# Side Chains at a Nanobody Interface with an Acyl Carrier Protein

The target is an acyl carrier protein from Lachnospiraceae, possibly shown as a single domain.

Target sequence: MNNIEMKIRTIIERHMPSPGIEVIIGDDTDLVEDLGFDSISFFSLLLDLEQEFGISFLCFEIESLVFKNIIKMVKDKMQK

Starting nanobody, numbered sequentially like the target: DVQLVESGGGLVQPGGSLRLSCAYSGSGYIILSVDWYRQAPGKERELVAGISIDLSLRADSTNYADSVKGRFTISRDSAKNTVYLQMNSLKPEDTAVYYCNAVALGRRGSDDYWGQGTQVTVSS

Modelled complex:
């Protein structure tokens, strides 16, 4: 997959509550139910995504907890 | 599912103060925003105050109905999973059932959830 997806995977892994556990992040992986994110870790992730890619999210634009949709959200904001 | 429980209502004299609490609980969700609404008998439910995440400001964003600006303050304590509505300088027209409404993001997207309400009565 492309450089953007790899960067997003790295950032997600950095914010996971169980560091050092080998985890397979697939297209349909849910950050809360599958990876154990809570509100603090999820919003910290979003802030790091904004910083890494030079983008900004509005509250209504945060539509999904699922990996493939997070990639789409980042790519959509980068094209603006 | 997300569950919301309001508390802190009661009877107070005009000019008095109350603090309402909205405690939210559940799993598999992220809370995006919490609003307070009120409904007096025979009237439509109306927005009072809201609080939401504003990532561009790296802080909460708040809004208020004109009728409560300067008197009511909404705040959030994320560690306690609770949103507060501090109500000062209460007037008889503030008498209503107060409800909290949360927008929560889960696996299937976002949806809103309502509490059961708490009665606020300002004696005339």
């Amino acid at each position: 997959m492309n450089n953007i997806e790899m960067k997003i995977r790295t950032i997600i892994e950095r914010h996971m509550p169980s560091p050092g556990i080998e985890v397979i992040i697939g297209d349909d992986t849910d950050l809360v139910e599958d990876l154990g994110f809570d509100s603090i870790s999820f919003f910290s992730l979003l802030l790091d995504l904004e910083q890494e890619f030079g983008i900004s999210f509005l509250c209504f634009e945060i539509e999904s907890l699922v990996f493939k949709n997070i990639i789409k959200m980042v790519k959509d904001k980068m094209q603006k | 599912d997300v569950q919301l429980v309001e508390s802190g209502g009661g009877l107070v004299q005009p000019g008095g103060s109350l603090r309402l609490s909205c405690a939210y609980s559940g799993s598999g969700y992220i809370i995006l925003s919490v609003d307070w609404y009120r409904q007096a008998p025979g009237k439509e439910r109306e927005l009072v105050a809201g609080i939401s995440i504003d990532l561009s400001l790296r802080a909460d964003s708040t809004n208020y109905a004109d009728s409560v600006k300067g008197r009511f303050t909404i705040s959030r304590d994320s560690a306690k999973n609770t949103v507060y509505l501090q109500m000062n300088s209460l007037k008889p027209e503030d008498t209503a059932v107060y409800y909290c409404n949360a927008v929560a993001l889960g696996r299937r997207g976002s949806d809103d959830y309502w509490g059961q309400g708490t009665q606020v009565t300002v004696s005339s």

The complexes below are modelled, and every effect on binding is a computational estimate from the interface, not a laboratory result.

1. The first mutant carries Y29V and R107N, made in the starting nanobody, which is the best design so far. The predicted effect is negative, and the starting design is kept. Tyr29, in the first binding loop (CDR1), only grazes target Val32. Arg107, in CDR3, does much more: it forms salt bridges with target Glu33 and Asp34, hydrogen-bonds to the backbone of Asp28 and lies against Asp30. Asparagine has no charge, so losing the salt bridges probably contributes. The model finds no reliable placement for the mutant, and the two substitutions cannot be judged separately.

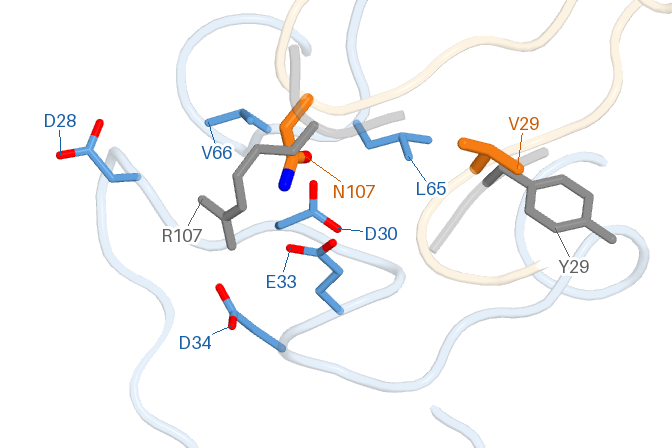
Close-up of R107N and Y29V laid onto the earlier design's pose, with the old side chains gray, the new ones orange and target residues including Asp28, Asp30, Glu33 and Asp34 blue. Here and below, any dashes link polar atoms that lie close in one sampled model; the text goes by what most predictions agree on, which may be fewer bonds.

2. The next mutant has one substitution, L105V, in CDR3. The predicted effect is strongly negative, and the best design so far does not change. Leu105 sits among target Phe42, Ile62, Glu63, Ser64 and Leu65, a largely hydrophobic surface. Valine is also hydrophobic but smaller, so it may fill this site less completely. The mutant's own contacts cannot be read, because its modelled pose is not trustworthy.

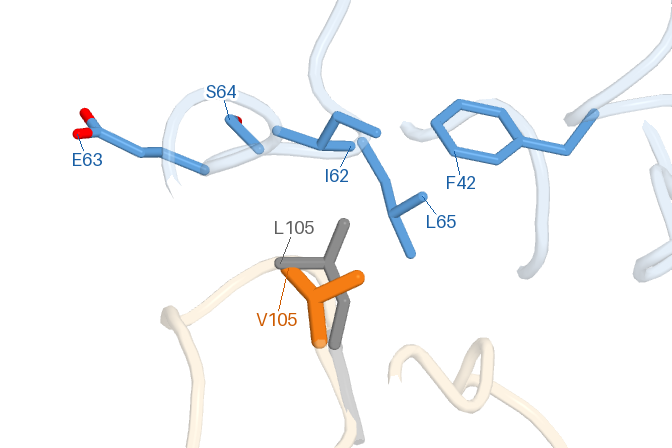
Close-up of L105V laid onto the earlier design's pose, with target Phe42, Ile62, Glu63, Ser64 and Leu65.

3. This mutant combines Y29R in CDR1 with G109P in CDR3. Its predicted effect is strongly negative, so neither substitution is carried forward. Before the change, Tyr29 touches only the edge of target Val32, and Gly109 comes just within reach of target Glu63. Contacts this slight do not explain so large a loss. The mutant gives no dependable pose to examine, and the pair leaves open which substitution matters more.

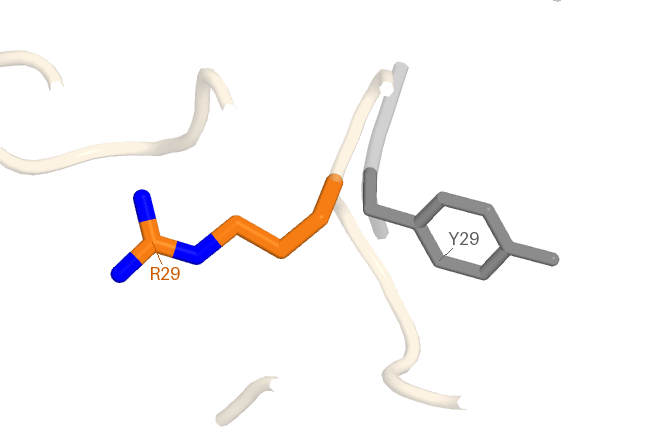
Close-up of Y29R, where no target residue is close enough to be drawn.

4. Here the substitution is S56E, in CDR2. The predicted effect is neutral, and the best design so far stays as it was. Ser56 makes no lasting contact with the target, and neither does Glu56. With no target residue close by, the added size and negative charge probably have little to act on.

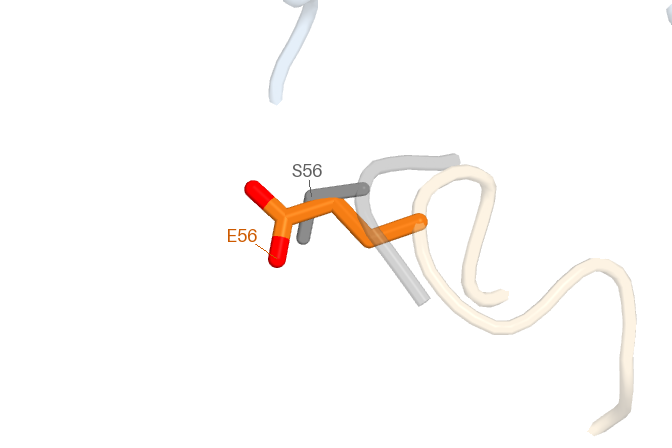
Close-up of S56E, where no target residue is close enough to be drawn.

5. The mutant tested now joins G28Y in CDR1 to R58P in CDR2. The predicted effect is strongly negative, and the starting design remains the best so far. Gly28 lies at the margin of target Val32, Glu33 and Leu65, while Arg58 rests against target Leu47. A bulky tyrosine may not fit where glycine sits so close to the target, but the loss of Arg58 could matter as well. The model offers no reliable pose that would separate the two.

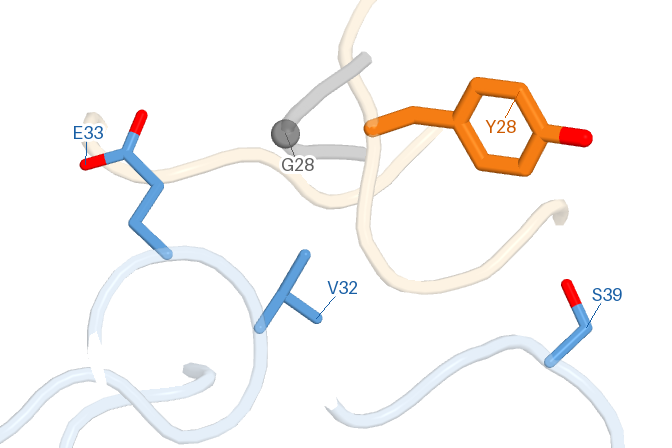
Close-up of G28Y laid onto the earlier design's pose, with target Val32, Glu33 and Ser39.

6. I30V is a single substitution in CDR1. The predicted effect is strongly negative, and Ile30 is retained. This residue touches more of the target than any other position tested so far: Val32, Asp38, Ser39, Phe42, Phe43 and Leu65. Valine keeps the hydrophobic character but is slightly smaller, which suggests that the site depends on being well filled. No confident new arrangement emerges to show what Val30 would touch.

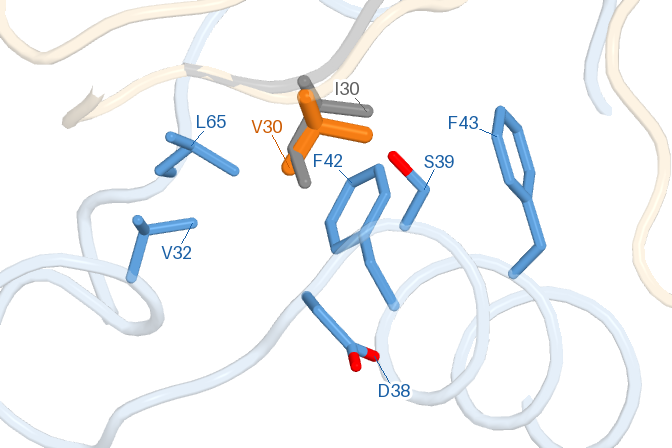
Close-up of I30V, with target residues including Val32, Ser39, Phe42, Phe43 and Leu65.

7. The following mutant pairs L32M in CDR1 with S110R in CDR3. The predicted effect is positive, and with both substitutions it becomes the best design so far. Leu32 touches only target Phe43, whereas Met32 keeps that contact and adds Cys59 and Ile62. Ser110 has no steady partner, but Arg110 hydrogen-bonds to the backbone of target Cys59 and Ile62 and lies against Phe60. The larger side chains probably help by reaching more of the target. There is a cost elsewhere: Leu105 loses its contact with Ser64, and Arg107 its hydrogen bond to the Asp28 backbone. The credit belongs to the pair, since neither substitution is tested alone.

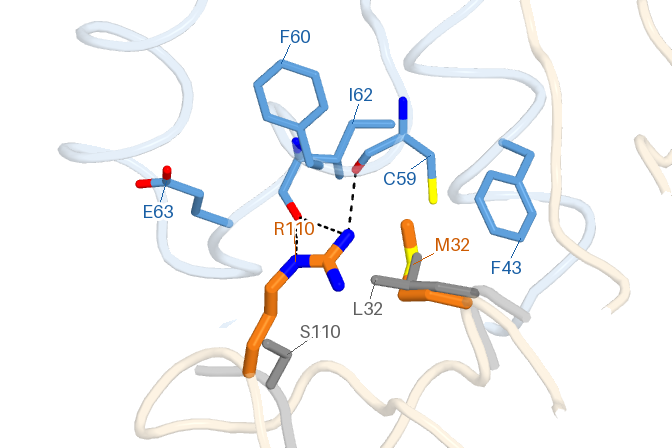
Close-up of L32M and S110R, with target Phe43, Cys59, Phe60, Ile62 and Glu63.

8. S56E is now made again, this time in the design carrying Met32 and Arg110. Once more the predicted effect is neutral, and Ser56 stays. Neither serine nor glutamate makes a steady contact with the target in this new setting. The likely reason is unchanged: the CDR2 side chain at this position is too far from the target for its charge or size to count for much.

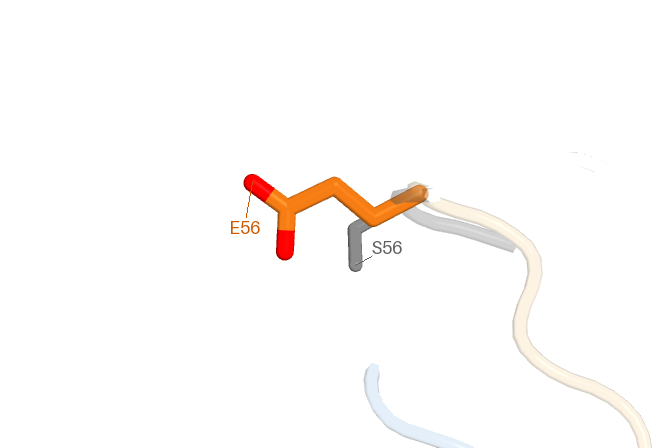
Close-up of S56E in the newer design, where no target residue is close enough to be drawn.

9. L55I in CDR2 and L105V in CDR3 are made together in the next mutant. The predicted effect is strongly negative, and both leucines are kept. Leu55 packs against target Phe43, Leu46, Leu47, Glu50 and Phe57; Leu105 covers Phe42, Ile62, Glu63 and Leu65. Two hydrophobic contact sites are therefore altered at once. L105V was also strongly negative alone in the starting design, so this pair does not show what L55I contributes. The mutant's pose is too uncertain to interpret.

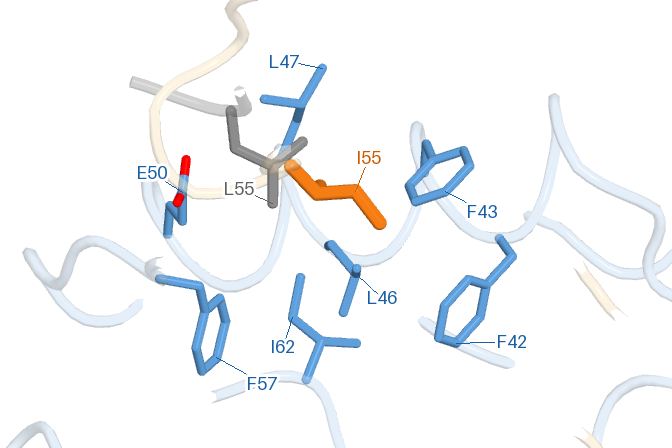
Close-up of L55I laid onto the earlier design's pose, with target residues including Phe43, Leu46, Leu47, Glu50 and Phe57.

10. L55I is next made by itself. The predicted effect is again strongly negative, and Leu55 remains in the best design so far. This mutant isolates the position: the substitution is damaging in the model even with Leu105 intact. Leucine and isoleucine are equally large and both hydrophobic, so the difference may lie in their shape, with leucine better suited to the surface formed by target Phe43, Leu46, Leu47, Glu50 and Phe57. No reliable pose is available to test that idea.

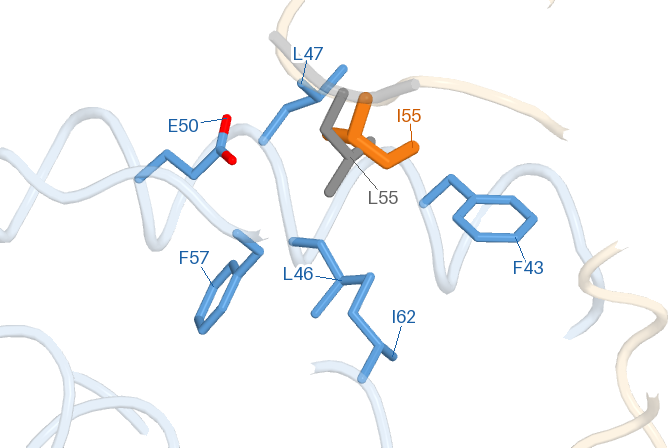
Close-up of L55I alone, laid onto the earlier design's pose, with target residues including Phe43, Leu46, Leu47, Glu50 and Phe57.

11. S52E is a single substitution in CDR2. The predicted effect is positive, and Glu52 joins Met32 and Arg110 in the best design so far. Ser52 only skims target Cys59, while Glu52 packs against it, probably because the longer side chain reaches further. Two CDR3 contacts also appear in the new model, Leu105 with target Ser64 and Arg110 with target Glu63. This contrasts with S56E, where the same type of substitution meets nothing on the target.

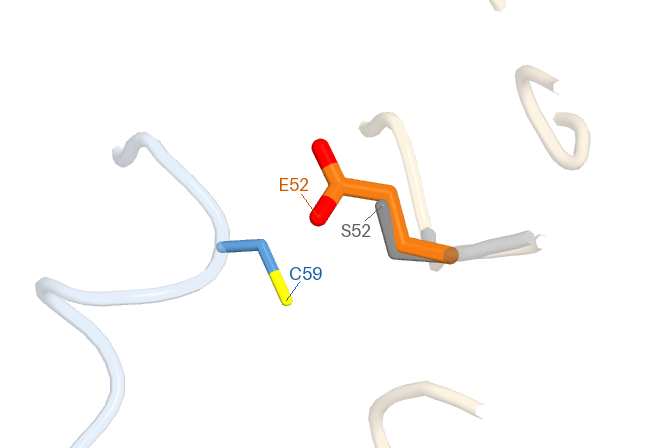
Close-up of S52E, with target Cys59.

12. The mutant here carries L55V in CDR2 and L105E in CDR3. The predicted effect is strongly negative, and neither is carried forward. The nanobody takes up a different pose. Leu55 leaves target Leu46, Leu47, Glu50 and Phe57, and Val55 meets Ser39 and Leu65 instead. Leu105 gives up its whole contact set around Phe42 and Ile62, and Glu105 just brushes Phe43 and Leu47. A negative charge is probably a poor match for a largely hydrophobic site that also contains target Glu63, though the smaller Val55 may share the blame.

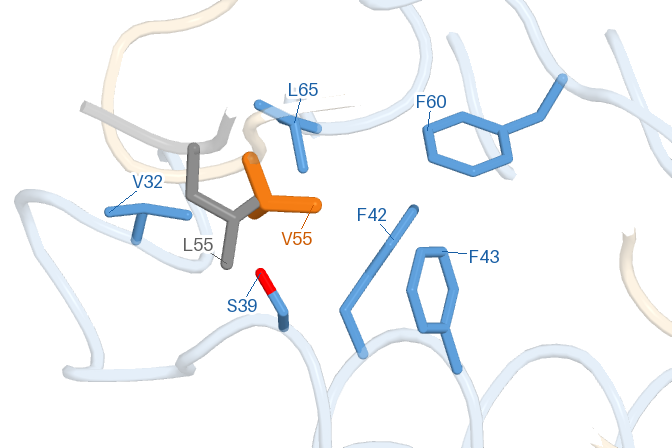
Close-up of L55V, with the old binder laid onto the new pose and target residues including Ser39, Phe42, Phe43 and Leu65.

13. M32L, which restores the original CDR1 residue, is combined with R107A in CDR3. The predicted effect is strongly negative, and Met32 and Arg107 both stay. Leu32 keeps target Phe43 but not Cys59 or Ile62. Arg107, which in the current best model again hydrogen-bonds to the Asp28 backbone as well as contacting Asp30, Glu33 and Asp34, gives way to an alanine with no steady target contact. Loss of the positive charge beside these acids is a likely factor, but the pose also shifts and the two effects are not separated.

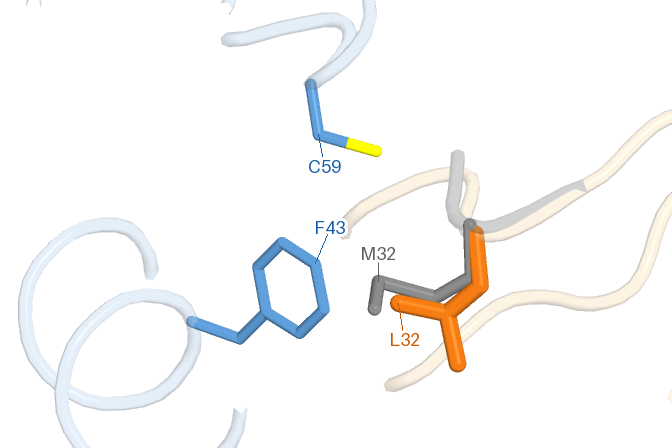
Close-up of M32L, with the old binder laid onto the new pose and target Phe43 and Cys59.

14. This mutant brings together I30V in CDR1 and L105F in CDR3. The predicted effect is strongly negative, leaving the best design so far unchanged. The nanobody sits differently on the target. Val30 now meets Phe43, Leu46 and Leu47 instead of the broad patch held by Ile30, and Phe105 touches Phe43 and Leu47 but none of Leu105's former partners. Phenylalanine may be too large for the original site. I30V was strongly negative alone in the starting design, so the share due to L105F is unknown.

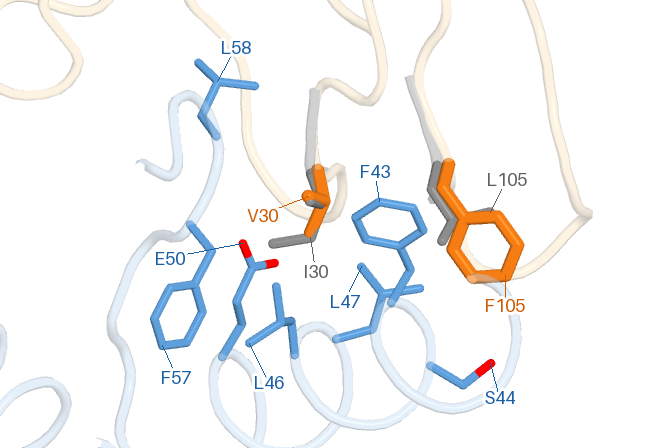
Close-up of I30V and L105F, with the old binder laid onto the new pose and target residues including Phe43, Leu46 and Leu47.

15. L105Y and G106E, neighbours in CDR3, are substituted together. The predicted effect is strongly negative, and the original pair is kept. Tyr105 is not short of contacts: it packs against target Ile40, Phe43, Ser44 and Leu47 and hydrogen-bonds to Ser44. These belong to a different pose, however, and replace Leu105's contacts with Phe42, Ile62, Glu63, Ser64 and Leu65. Gly106 had skimmed Asp30 and Leu65; Glu106 skims Leu47. Tyrosine's extra size and polarity may not suit the leucine site, but a part played by G106E cannot be excluded.

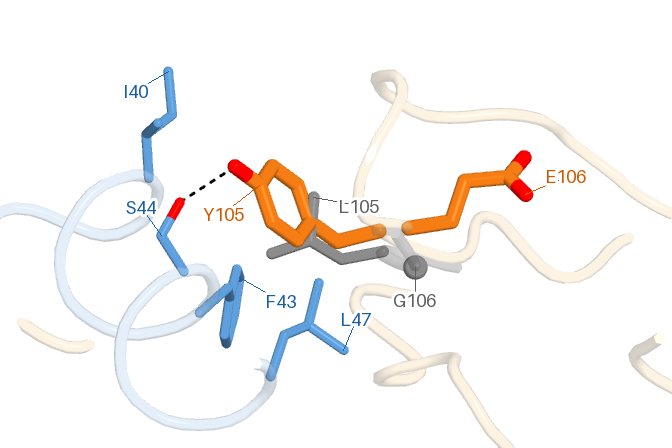
Close-up of L105Y and G106E, with the old binder laid onto the new pose and target Ile40, Phe43, Ser44 and Leu47.

16. Both CDR3 arginines are replaced in the next mutant, R107S and R110S. The predicted effect is strongly negative, and both arginines remain. Arg107 serves the acidic stretch of the target, Asp28, Asp30, Glu33 and Asp34. Arg110 hydrogen-bonds to the backbone of Cys59 and Ile62 and packs on Phe60 and Glu63. Serine is short and uncharged, so it probably cannot replace either set of contacts. The model gives no trustworthy pose, and the loss cannot be divided between the two positions.

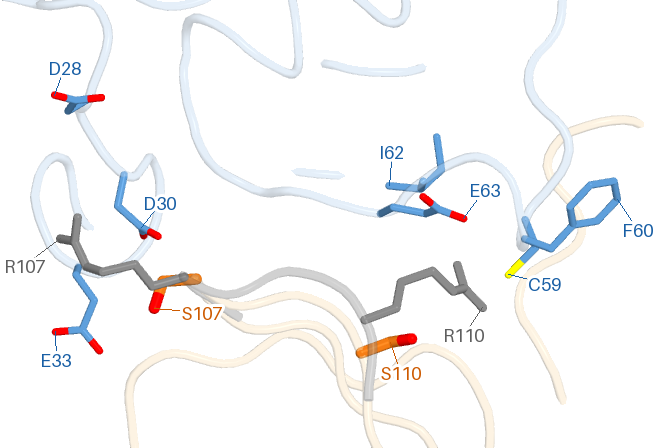
Close-up of R107S and R110S, with target residues including Asp28, Asp30, Glu33, Cys59, Phe60 and Ile62.

17. L105I and R107Y are the two CDR3 substitutions in this mutant. The predicted effect is strongly negative, and neither is adopted. The pose changes again: Ile105 meets target Phe43 and Leu47, and Tyr107 packs on and hydrogen-bonds to target Gln51. Arg107's contacts with the acidic residues are gone. Tyrosine can hydrogen-bond but carries no positive charge to pair with Glu33 and Asp34, a likely part of the loss. How much L105I adds is not resolved.

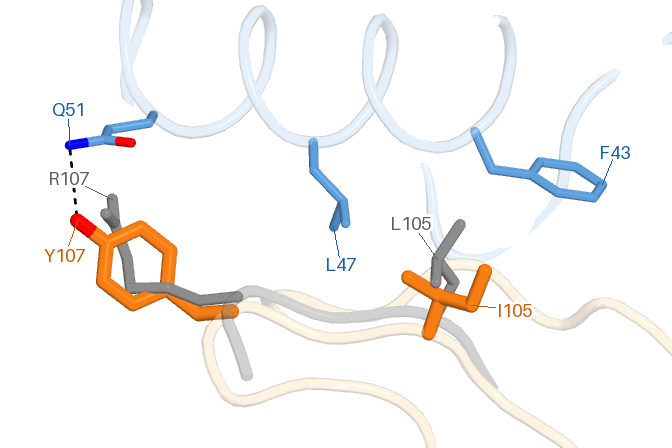
Close-up of R107Y and L105I, with the old binder laid onto the new pose and target Phe43, Leu47 and Gln51.

18. G28F is a single substitution in CDR1. The predicted effect is strongly negative, and Gly28 is kept. Glycine only grazes target Val32, Glu33 and Leu65, so little contact is lost by replacing it. More probably, the large aromatic ring has no room this close to the target. That reading also fits G28Y, although G28Y was tested only alongside R58P. No dependable pose is found for Phe28.

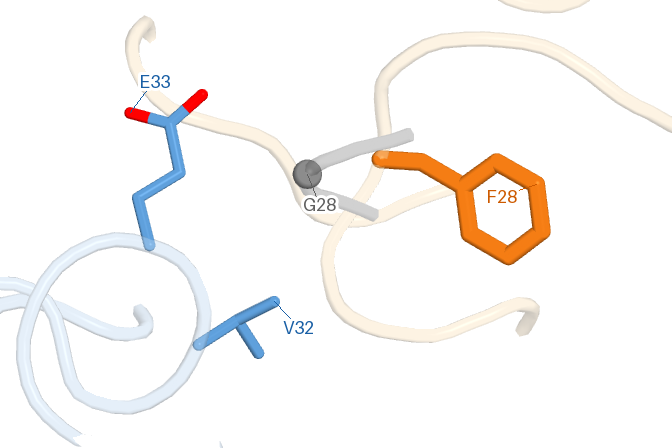
Close-up of G28F laid onto the earlier design's pose, with target Val32 and Glu33.

The best design overall is the one carrying L32M, S52E and S110R, and its predicted improvement over the starting nanobody is large.

Final sequence: DVQLVESGGGLVQPGGSLRLSCAYSGSGYIIMSVDWYRQAPGKERELVAGIEIDLSLRADSTNYADSVKGRFTISRDSAKNTVYLQMNSLKPEDTAVYYCNAVALGRRGRDDYWGQGTQVTVSS

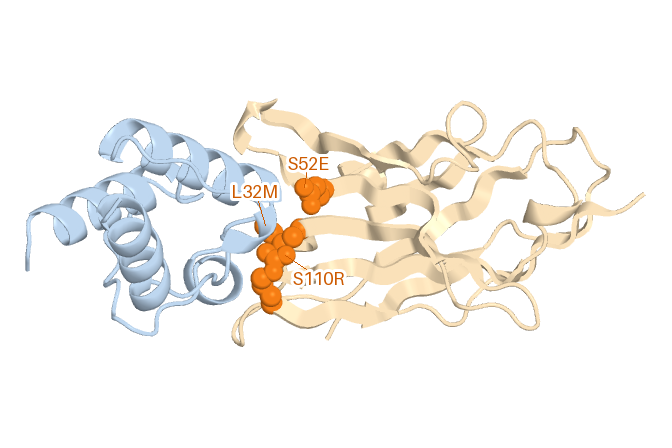
The whole final complex, with the target pale blue, the binder pale orange and the side chains that differ from the start shown as orange spheres.

What does this target want from a binder? The predictions favor hydrophobic side chains of closely matched size and shape at its centre. Ile30 covers the patch around target Phe42 and Phe43, and Leu55 the one around Leu46, Leu47 and Phe57. Leu105 fits between Phe42 and the loop from Ile62 to Leu65. Even mild single substitutions, I30V, L55I and L105V, are strongly negative in the model. The other replacements at position 105 also fare badly, but always with a partner.

At the acidic stretch from target Asp28 to Asp34, the predictions favor a long, positively charged side chain, as in Arg107. Asparagine, alanine, serine and tyrosine all accompany losses there, though never as lone substitutions. Around target Cys59, longer side chains look useful. Glu52 has support by itself, while Met32 and Arg110 are supported only as a pair.

The advice on what to avoid follows from the same results. Keep position 28 small, since phenylalanine alone is strongly negative. Do not expect gains from a charge at position 56, which has no steady contact with the target. Be wary of counting contacts alone, because Tyr105 gains several in a pose that is predicted to bind less well. Positions 29, 58, 106 and 109 remain open questions, as each was changed only together with another residue.